Nanobody mutations against a bacterial ChsH2 C-terminal OB-fold domain-containing protein

The nanobody covers a mixed surface on this ChsH2 OB-fold protein: an arginine-rich loop with an exposed tyrosine and, beside it, strands carrying nonpolar side chains. All structures and binding effects described here come from computation, and none is an experimental finding.

Target sequence: MSAEFVSDLPSEVAPETSCPPIRSGIFTHSVSGENDEPSLLGGYCCACDSYHFPRSRYCRRCLGAVEEARIGGSGRIYSFTAVRTKPPFGLPQPYGVGFVDLTHSGLRVLGLIDPGSIDDCVIGDPVVLAVKPLGHDGTGQACLRPYFTLMKNDTKPAGSRA

Starting nanobody: QVQLVESGGGLVQAGGSLRLSCAASGSISSFDAIGWYRQAPGKQRELVAVIFNLGRTLYADSVEGRSTISSDNAKNTVYLQLSSLKPEDTAVYYCNAERLINGPDGYEEDYWGQGTQVTVSS

Here is the predicted structure of the unmutated complex.
Amino acid sequence: MSAEFVSDLPSEVAPETSCPPIRSGIFTHSVSGENDEPSLLGGYCCACDSYHFPRSRYCRRCLGAVEEARIGGSGRIYSFTAVRTKPPFGLPQPYGVGFVDLTHSGLRVLGLIDPGSIDDCVIGDPVVLAVKPLGHDGTGQACLRPYFTLMKNDTKPAGSRA
Amino acid sequence: QVQLVESGGGLVQAGGSLRLSCAASGSISSFDAIGWYRQAPGKQRELVAVIFNLGRTLYADSVEGRSTISSDNAKNTVYLQLSSLKPEDTAVYYCNAERLINGPDGYEEDYWGQGTQVTVSS
Repeated sequence: MSAEFVSDLPSEVAPETSCPPIRSGIFTHSVSGENDEPSLLGGYCCACDSYHFPRSRYCRRCLGAVEEARIGGSGRIYSFTAVRTKPPFGLPQPYGVGFVDLTHSGLRVLGLIDPGSIDDCVIGDPVVLAVKPLGHDGTGQACLRPYFTLMKNDTKPAGSRA
Repeated sequence: QVQLVESGGGLVQAGGSLRLSCAASGSISSFDAIGWYRQAPGKQRELVAVIFNLGRTLYADSVEGRSTISSDNAKNTVYLQLSSLKPEDTAVYYCNAERLINGPDGYEEDYWGQGTQVTVSS
């Protein structure tokens, strides 16, 4: 009898990025240490010199090879809304959703906005990607999700809102 | 889960023709793209042809003009007709179905068949 383990895996297990990602290959995450800024992962076609997201198997322009590529995690809010209806997958109520213009790749992506800062969002605000436990997957297991957080307070005066 | 099963491969003489079939266990109209890839020994897998949900098709240069991809939504099957076959067409041919999910958790769903061997003798 393996009685030395209590066989329950409650939420008080320290989730220091030990949760599985909601999906592999969509964003960077560290299994045990942190040495890079988080980024979304998309596709890059060398022949067309272009990015896309999500990554497809082939370049839809030239049928050429597509490599996995970091498309960025820094950008600016293009648009956003608070979704106030009951959320899927244990996401907060309300939760933020918006389009973000990524600086590195130039892509406009749809993503989650930090639920704790929805009321502070302004179009054009700088944001950075975070990868943290947020909600659960379709089986109810806690998972890492990418979401955009506001870059403000210490680095950006908020005079127009004040 | 969707399963893809290829059939129609085999041995054929150069200059001949084959029709490959990819039968899906679910509705093929739900995918953004269904296509055929091939992999010859010692080479990277390469795209051969793709059909998009709205019927647009794209072909690799190596098979353009001698291949036709088509779909039958009622049978949940995608076909690849190859003609004027050459020894360099010898490969395992794989069916792939791709669905791009746009949204806050945007991602790709990707399904592969097990492959069917095509051998073109000279």

At the start, the binder's framework, CDR2 and part of CDR3 meet the target loop from Ser56 to Leu63. The tip of CDR3 reaches target Val97, Leu110 to Leu112, Arg145, Arg23 and Ile26. Residues are numbered sequentially along each chain, without an antibody numbering scheme. Mutations are always in the binder, and each variant is built on and compared with the template, the best design so far.

1. What does Leu58Met do in CDR2? Prediction: It is advantageous. Leucine packs against target Leu63, and methionine keeps that contact while also reaching Cys62. Its longer, flexible side chain probably follows this nonpolar stretch of the loop more closely. Met58 enters the template.

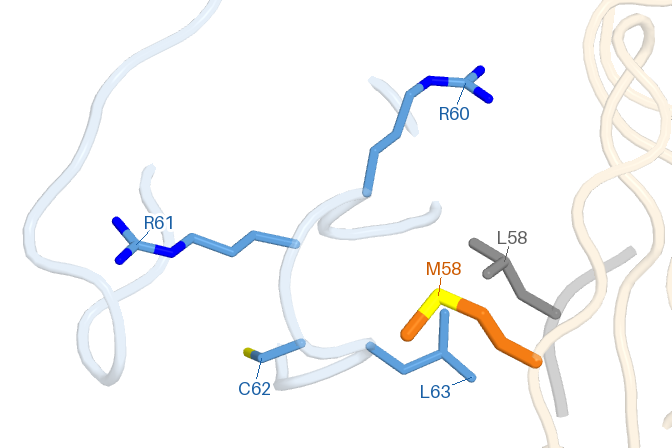
Leu58Met beside target Arg60, Arg61, Cys62 and Leu63, with the old side chain gray, the new one orange and target residues blue. Here and below, any dashes link polar atoms that lie close in one sampled model; only those that persist from model to model count as bonds in the text.

2. How does Ala33Leu fare in CDR1? Prediction: The variant is a far poorer binder. Alanine sits against target Tyr58, whereas leucine only grazes Arg60. Binder Tyr37 and Phe52 also lose contacts with Tyr58, and binder Glu98 loses its hydrogen bond to the target Arg57 backbone. The extra bulk seems to unseat the loop, and Ala33 stays.

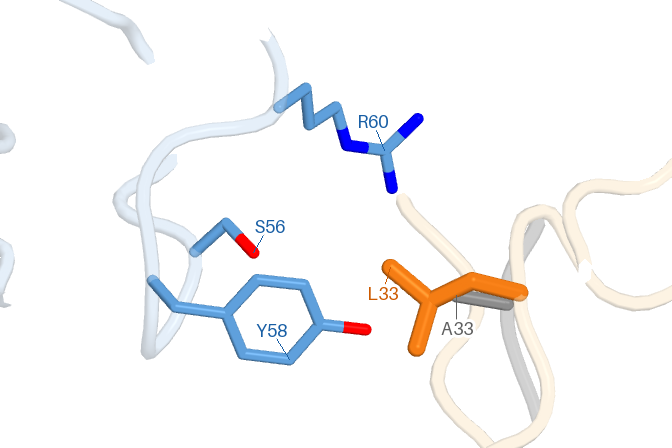
Ala33Leu with target Ser56, Tyr58 and Arg60.

3. What follows from Gly103Gln in CDR3? Prediction: It strongly destabilizes the complex. Both residues merely brush target Leu110. Binder Arg56 gains a hydrogen bond to the target Arg61 backbone, but binder Tyr37, Val50 and Phe52 lose contacts with target Tyr58. Glycine may permit a CDR3 shape that seats the whole binder, and it is retained.

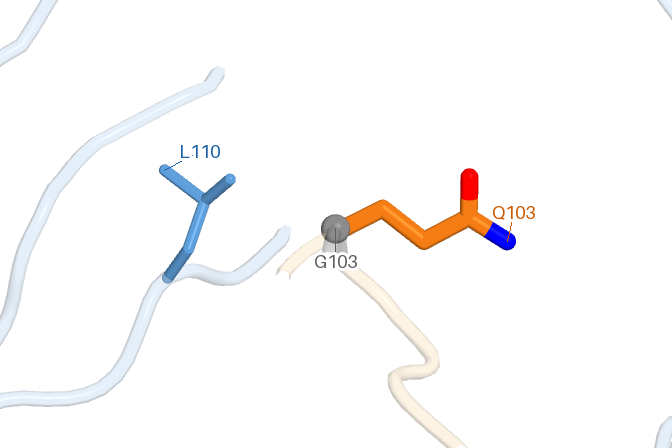
Gly103Gln next to target Leu110.

4. How does the complex respond to Gly35Asp in CDR1? Prediction: The mutation is tolerated, with essentially no change. Glycine hardly meets target Tyr58, while aspartate packs against it and forms a hydrogen bond. Binder Glu98 also bonds to Tyr58, but binder Tyr37 and Phe52 lose their contacts with it. These and other exchanges appear to cancel, so the template is unchanged.

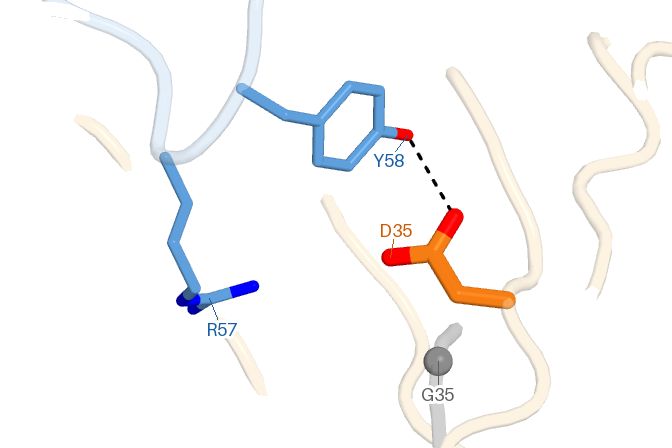
Gly35Asp with target Arg57 and Tyr58.

5. What comes of Ala33Leu + Arg56Asp + Asp105Glu, spread over all three CDRs? Prediction: The combination is severely damaging, and no reliable binding geometry emerges. In the template, Ala33 touches target Tyr58, Arg56 hydrogen-bonds to the target Arg60 backbone, and Asp105 pairs with target Arg145. Ala33Leu is very harmful alone, so the other mutations cannot be judged here. None is kept.

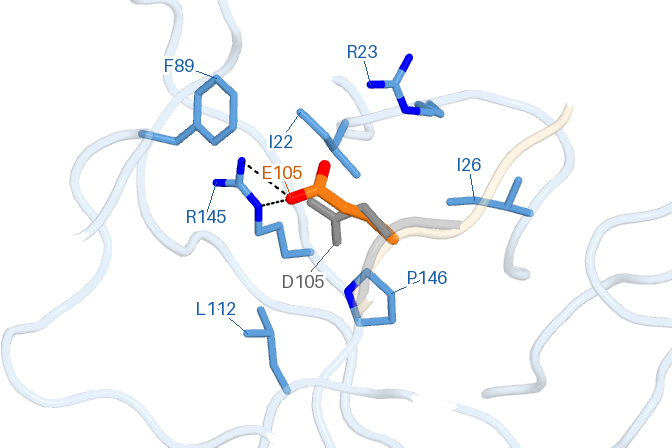
Asp105Glu among target Ile22, Arg23, Ile26, Phe89, Leu112, Arg145 and Pro146.

6. What is the effect of Gly103Trp in CDR3? Prediction: It yields a much poorer binder, whose position on the target is uncertain. Glycine makes only glancing contact with target Leu110. As with glutamine, the cost may lie in crowding or in lost backbone freedom.

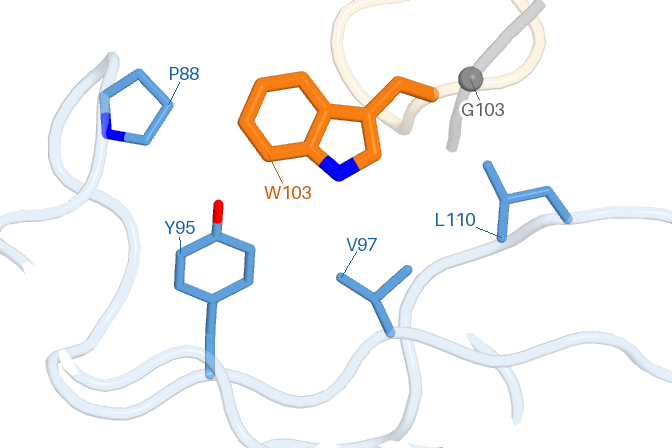
Gly103Trp with target Pro88, Tyr95, Val97 and Leu110.

7. How does Tyr107Arg perform in CDR3? Prediction: It destabilizes the complex. Tyrosine lies against target Arg23, and arginine does too, but it brings a positive charge close to another. Repulsion is a plausible cause, and binder Tyr37 and Leu47 also lose contacts with target Tyr58. Tyr107 remains.

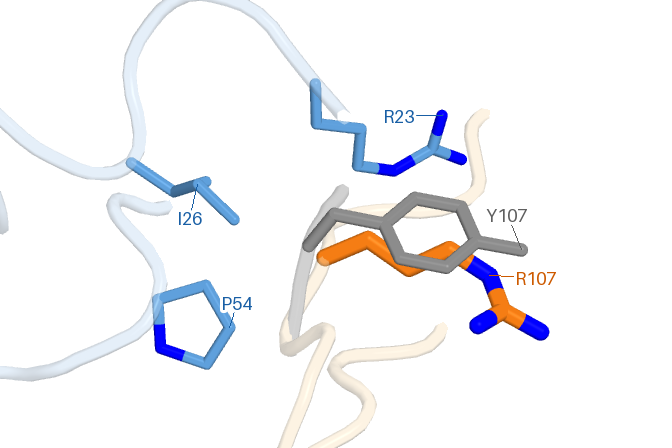
Tyr107Arg with target Arg23, Ile26 and Pro54.

8. What happens with Asp110Trp, late in CDR3? Prediction: The change is highly damaging and leaves no dependable model of the complex. Aspartate forms a salt bridge with target Arg57, which a bulky, neutral tryptophan cannot reproduce. That pairing probably helps anchor the binder, and the template keeps it.

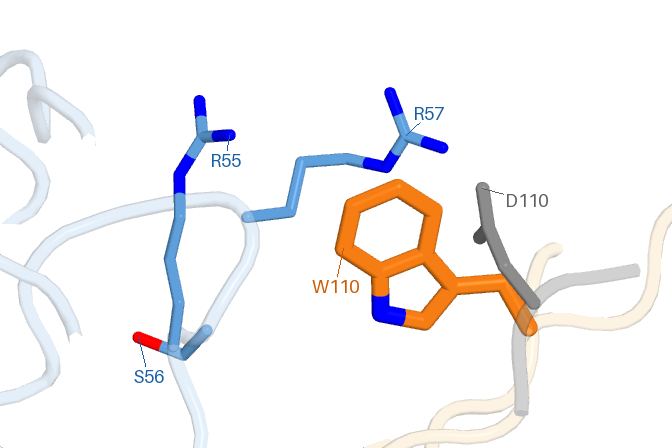
Asp110Trp beside target Arg55, Ser56 and Arg57.

9. And Pro104Asp, at the CDR3 tip? Prediction: The complex is greatly destabilized, with no clear binding arrangement. Proline rests on target Val97, Leu110, Gly111 and Leu112. Aspartate would put a charge on that nonpolar surface and remove a ring that stiffens the loop, and either could explain the result. Pro104 stays.

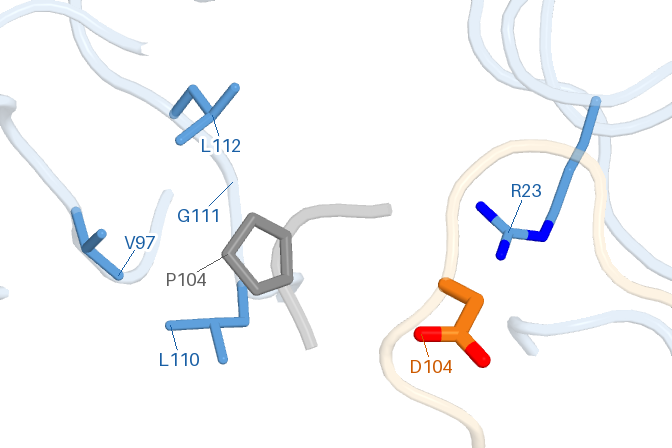
Pro104Asp, overlaid on the template's pose, with target Arg23, Val97, Leu110, Gly111 and Leu112.

10. Where does Tyr107Asn in CDR3 lead? Prediction: It gives a far poorer binder that cannot be placed with confidence. Asparagine is too short to copy the tyrosine ring's packing on target Arg23. Since the longer arginine keeps that contact and costs less, reach and packing area seem to matter as well as charge.

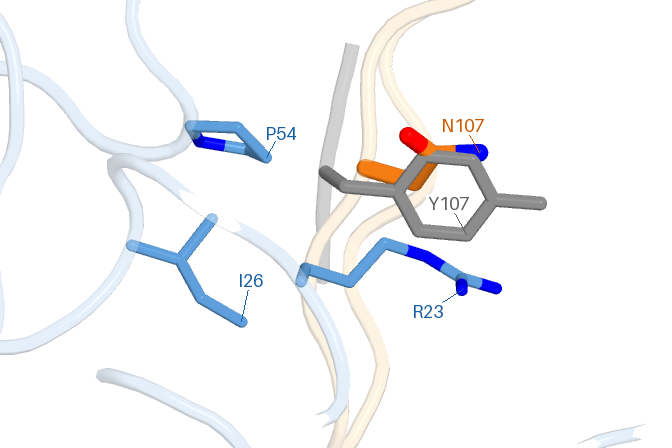
Tyr107Asn with target Arg23, Ile26 and Pro54.

11. What do Ile101Leu + Asp105Arg + Tyr107Ala do together in CDR3? Prediction: They are severely damaging, and the binding mode is unresolved. Ile101 only skims target Pro54, but Asp105Arg reverses the charge facing target Arg145, and Tyr107Ala removes the ring lying on target Arg23. The blame cannot be divided, and the set is dropped.

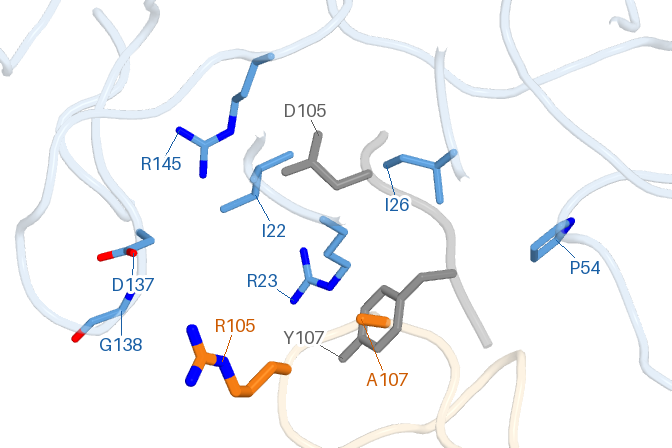
Asp105Arg + Tyr107Ala, overlaid on the template's pose, with target Ile22, Arg23, Ile26, Pro54, Asp137, Gly138 and Arg145.

12. How does Arg56Phe in CDR2 compare with the template? Prediction: It is a much poorer binder, without a trustworthy docked structure. Arginine hydrogen-bonds to the backbone of target Arg60, and the phenylalanine side chain has no donor to do so. That bond may be worth keeping even beside a positively charged loop, and Arg56 is retained.

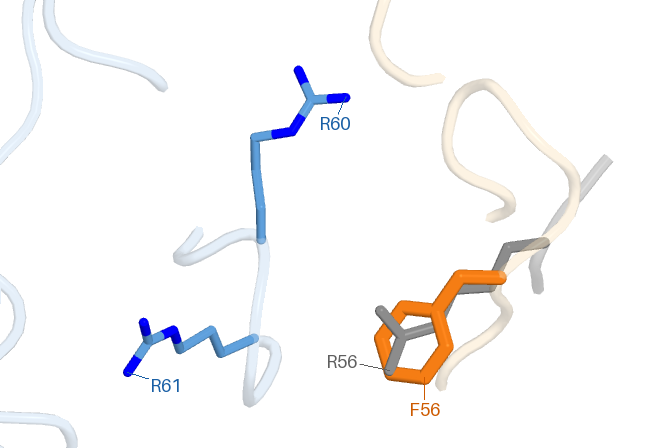
Arg56Phe near target Arg60 and Arg61.

13. What results from Arg56Tyr + Leu100Trp + Ile101Leu, across CDR2 and CDR3? Prediction: The set sharply destabilizes the complex, and no convincing pose is found. It replaces the arginine bonded to the target Arg60 backbone, enlarges the leucine resting on target Ser56, and reshapes a residue at the edge of target Pro54. Losing Arg56 could suffice, given variant 12, but no cause is isolated. The template stands.

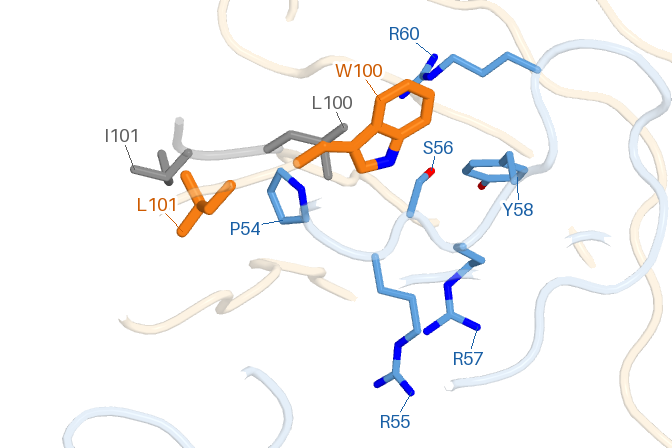
Leu100Trp + Ile101Leu, overlaid on the template's pose, with target Pro54 to Tyr58 and Arg60.

14. How do Asp32Val + Gly106Lys + Asp110Thr fare in CDR1 and CDR3? Prediction: Together they are highly damaging and leave the binder's placement in doubt. In the template, Asp32 lies at the fringe of target Arg60, Gly106 skirts target Ile26, Phe53 and Pro54, and Asp110 pairs with target Arg57. Removing two acids and adding a lysine probably suits this arginine-rich surface badly. None is carried forward.

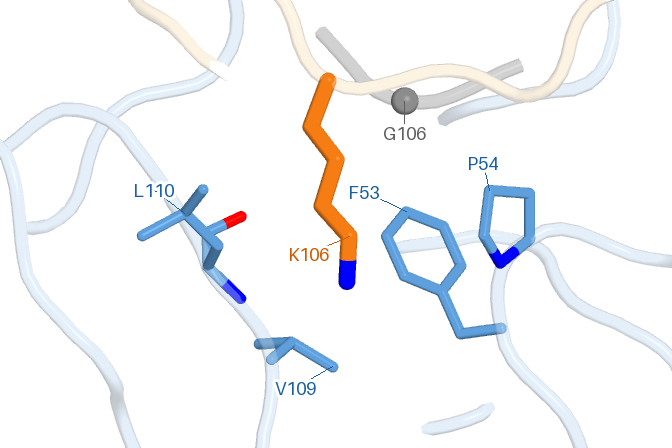
Gly106Lys with target Phe53, Pro54, Val109 and Leu110.

15. What about Gly103Ser in CDR3? Prediction: It strongly destabilizes the complex. Serine, like glycine, scarcely touches target Leu110. Binder Leu100 gains contact with target Arg60, but hydrogen bonds from binder Tyr37 to target Tyr58 and from binder Glu98 to target Ser56 disappear. Local contacts do not explain so large a loss. With small and large replacements all costly, the loop probably needs glycine's backbone freedom.

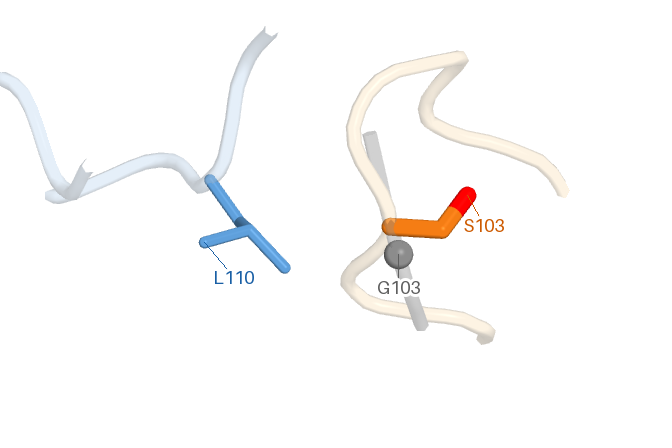
Gly103Ser next to target Leu110.

16. What does Asp105Phe do at the CDR3 tip? Prediction: The variant is a far better binder. Aspartate's salt bridge with target Arg145 is gone, and phenylalanine instead nestles among target Leu40, Phe53, Gly111, Leu129, Pro146, Tyr147 and Phe148. Binder Leu100 also gains contact with target Pro54. Burying a ring in this hydrophobic pocket appears to be worth much more than the charge pair. Phe105 joins the template.

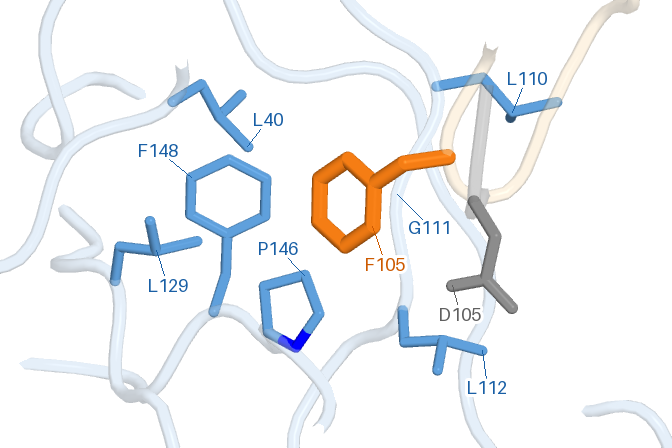
Asp105Phe with target Leu40, Leu110, Gly111, Leu112, Leu129, Pro146 and Phe148.

17. What is the outcome of Gly35Trp + Glu108Tyr + Asp110Glu, in CDR1 and CDR3? Prediction: The combination stabilizes the complex. Trp35 packs on target Tyr58 and Leu63, where glycine offered almost nothing. Tyr108 lies along target Pro54, Arg55, Ser56 and Arg60, a loop that glutamate only grazed, and Glu110 preserves the salt bridge to target Arg57. Binder Phe105 adds a main-chain hydrogen bond with target Leu110 and contact with Leu112, while binder Ala33, Tyr37 and Val50 lose contacts with target Tyr58. Broader aromatic packing may explain the gain, though no single mutation can be credited. All three enter the template.

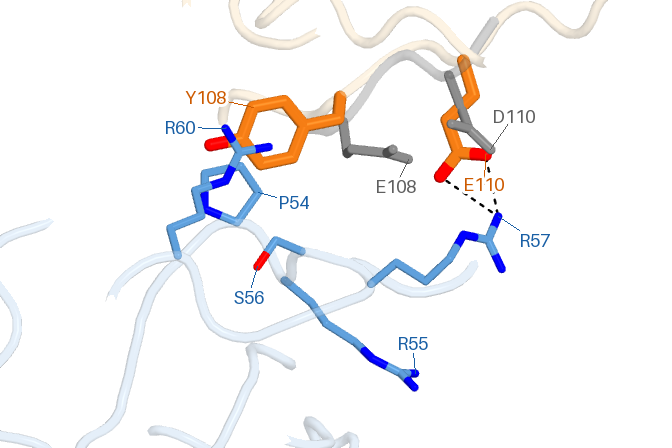
Glu108Tyr + Asp110Glu with target Pro54, Arg55, Ser56, Arg57 and Arg60.

18. How do Glu98Tyr + Gly106Phe + Tyr107Asp act in CDR3? Prediction: They make a far poorer binder, and the pose moves. Tyr98 touches target Ser56 but forfeits glutamate's salt bridge with Arg60. Asp107 forms a salt bridge with target Arg23 in place of tyrosine's hydrogen bond to it and packing on Arg23 and Ile26. Unlike glycine, Phe106 packs on target Ile26, Leu40, Phe53, Gly111 and Pro146. Meanwhile binder Phe105 loses target Leu40, Gly111 and the bond to Leu110, meeting Pro88 and Leu91 instead. The two phenylalanines may compete for one pocket, although the effects cannot be separated. The template is unchanged.

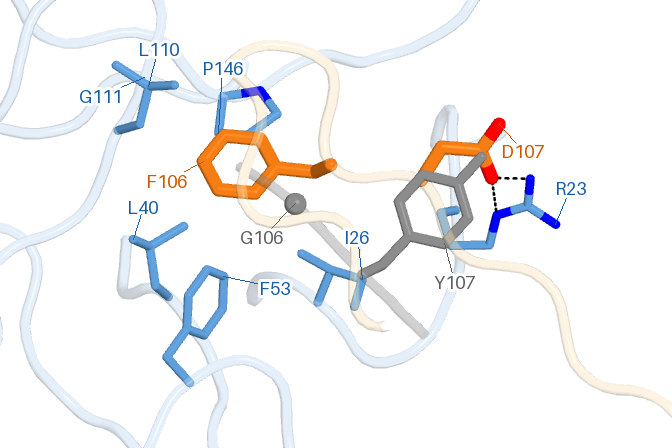
Gly106Phe + Tyr107Asp with target Arg23, Ile26, Leu40, Phe53, Leu110, Gly111 and Pro146.

The best design overall is variant 17, carrying Gly35Trp + Leu58Met + Asp105Phe + Glu108Tyr + Asp110Glu. It is a far better predicted binder than the starting nanobody, and its interface is modelled with confidence.

Final nanobody: QVQLVESGGGLVQAGGSLRLSCAASGSISSFDAIWWYRQAPGKQRELVAVIFNLGRTMYADSVEGRSTISSDNAKNTVYLQLSSLKPEDTAVYYCNAERLINGPFGYYEEYWGQGTQVTVSS

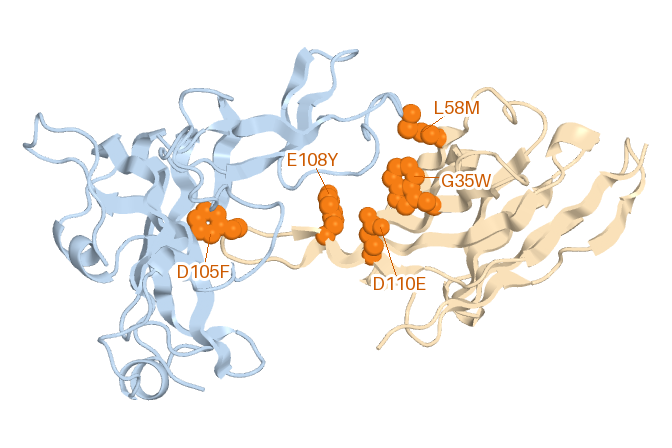
The whole final complex, with the target pale blue, the binder pale orange and side chains that differ from the start shown as orange spheres.

What does this target want from a binder? Above all, the predictions favor a phenylalanine at binder position 105, filling the pocket lined by target Leu40, Leu112, Leu129, Pro146 and Phe148. Around it they favor a flexible Gly103, a nonpolar Pro104 against the target strands, and the ring of Tyr107 on target Arg23 and Ile26.

On the target's arginine-rich loop, the predictions favor acids at binder positions 98 and 110 to pair with Arg60 and Arg57, and binder Arg56 as a donor to the loop's backbone. Binder Met58 suits target Cys62 and Leu63, while binder Tyr37 and Leu47 pack around target Tyr58. The aromatic Trp35 and Tyr108 add coverage, though they are supported only as a set with Glu110.

The predictions argue against replacing Gly103, adding bulk at binder position 33, putting an acid at 104, placing a short or positive side chain at 107, and giving up the acid at 110 or the arginine at 56. More tentatively, they disfavor a second large ring at 106, beside the one that already fills the pocket.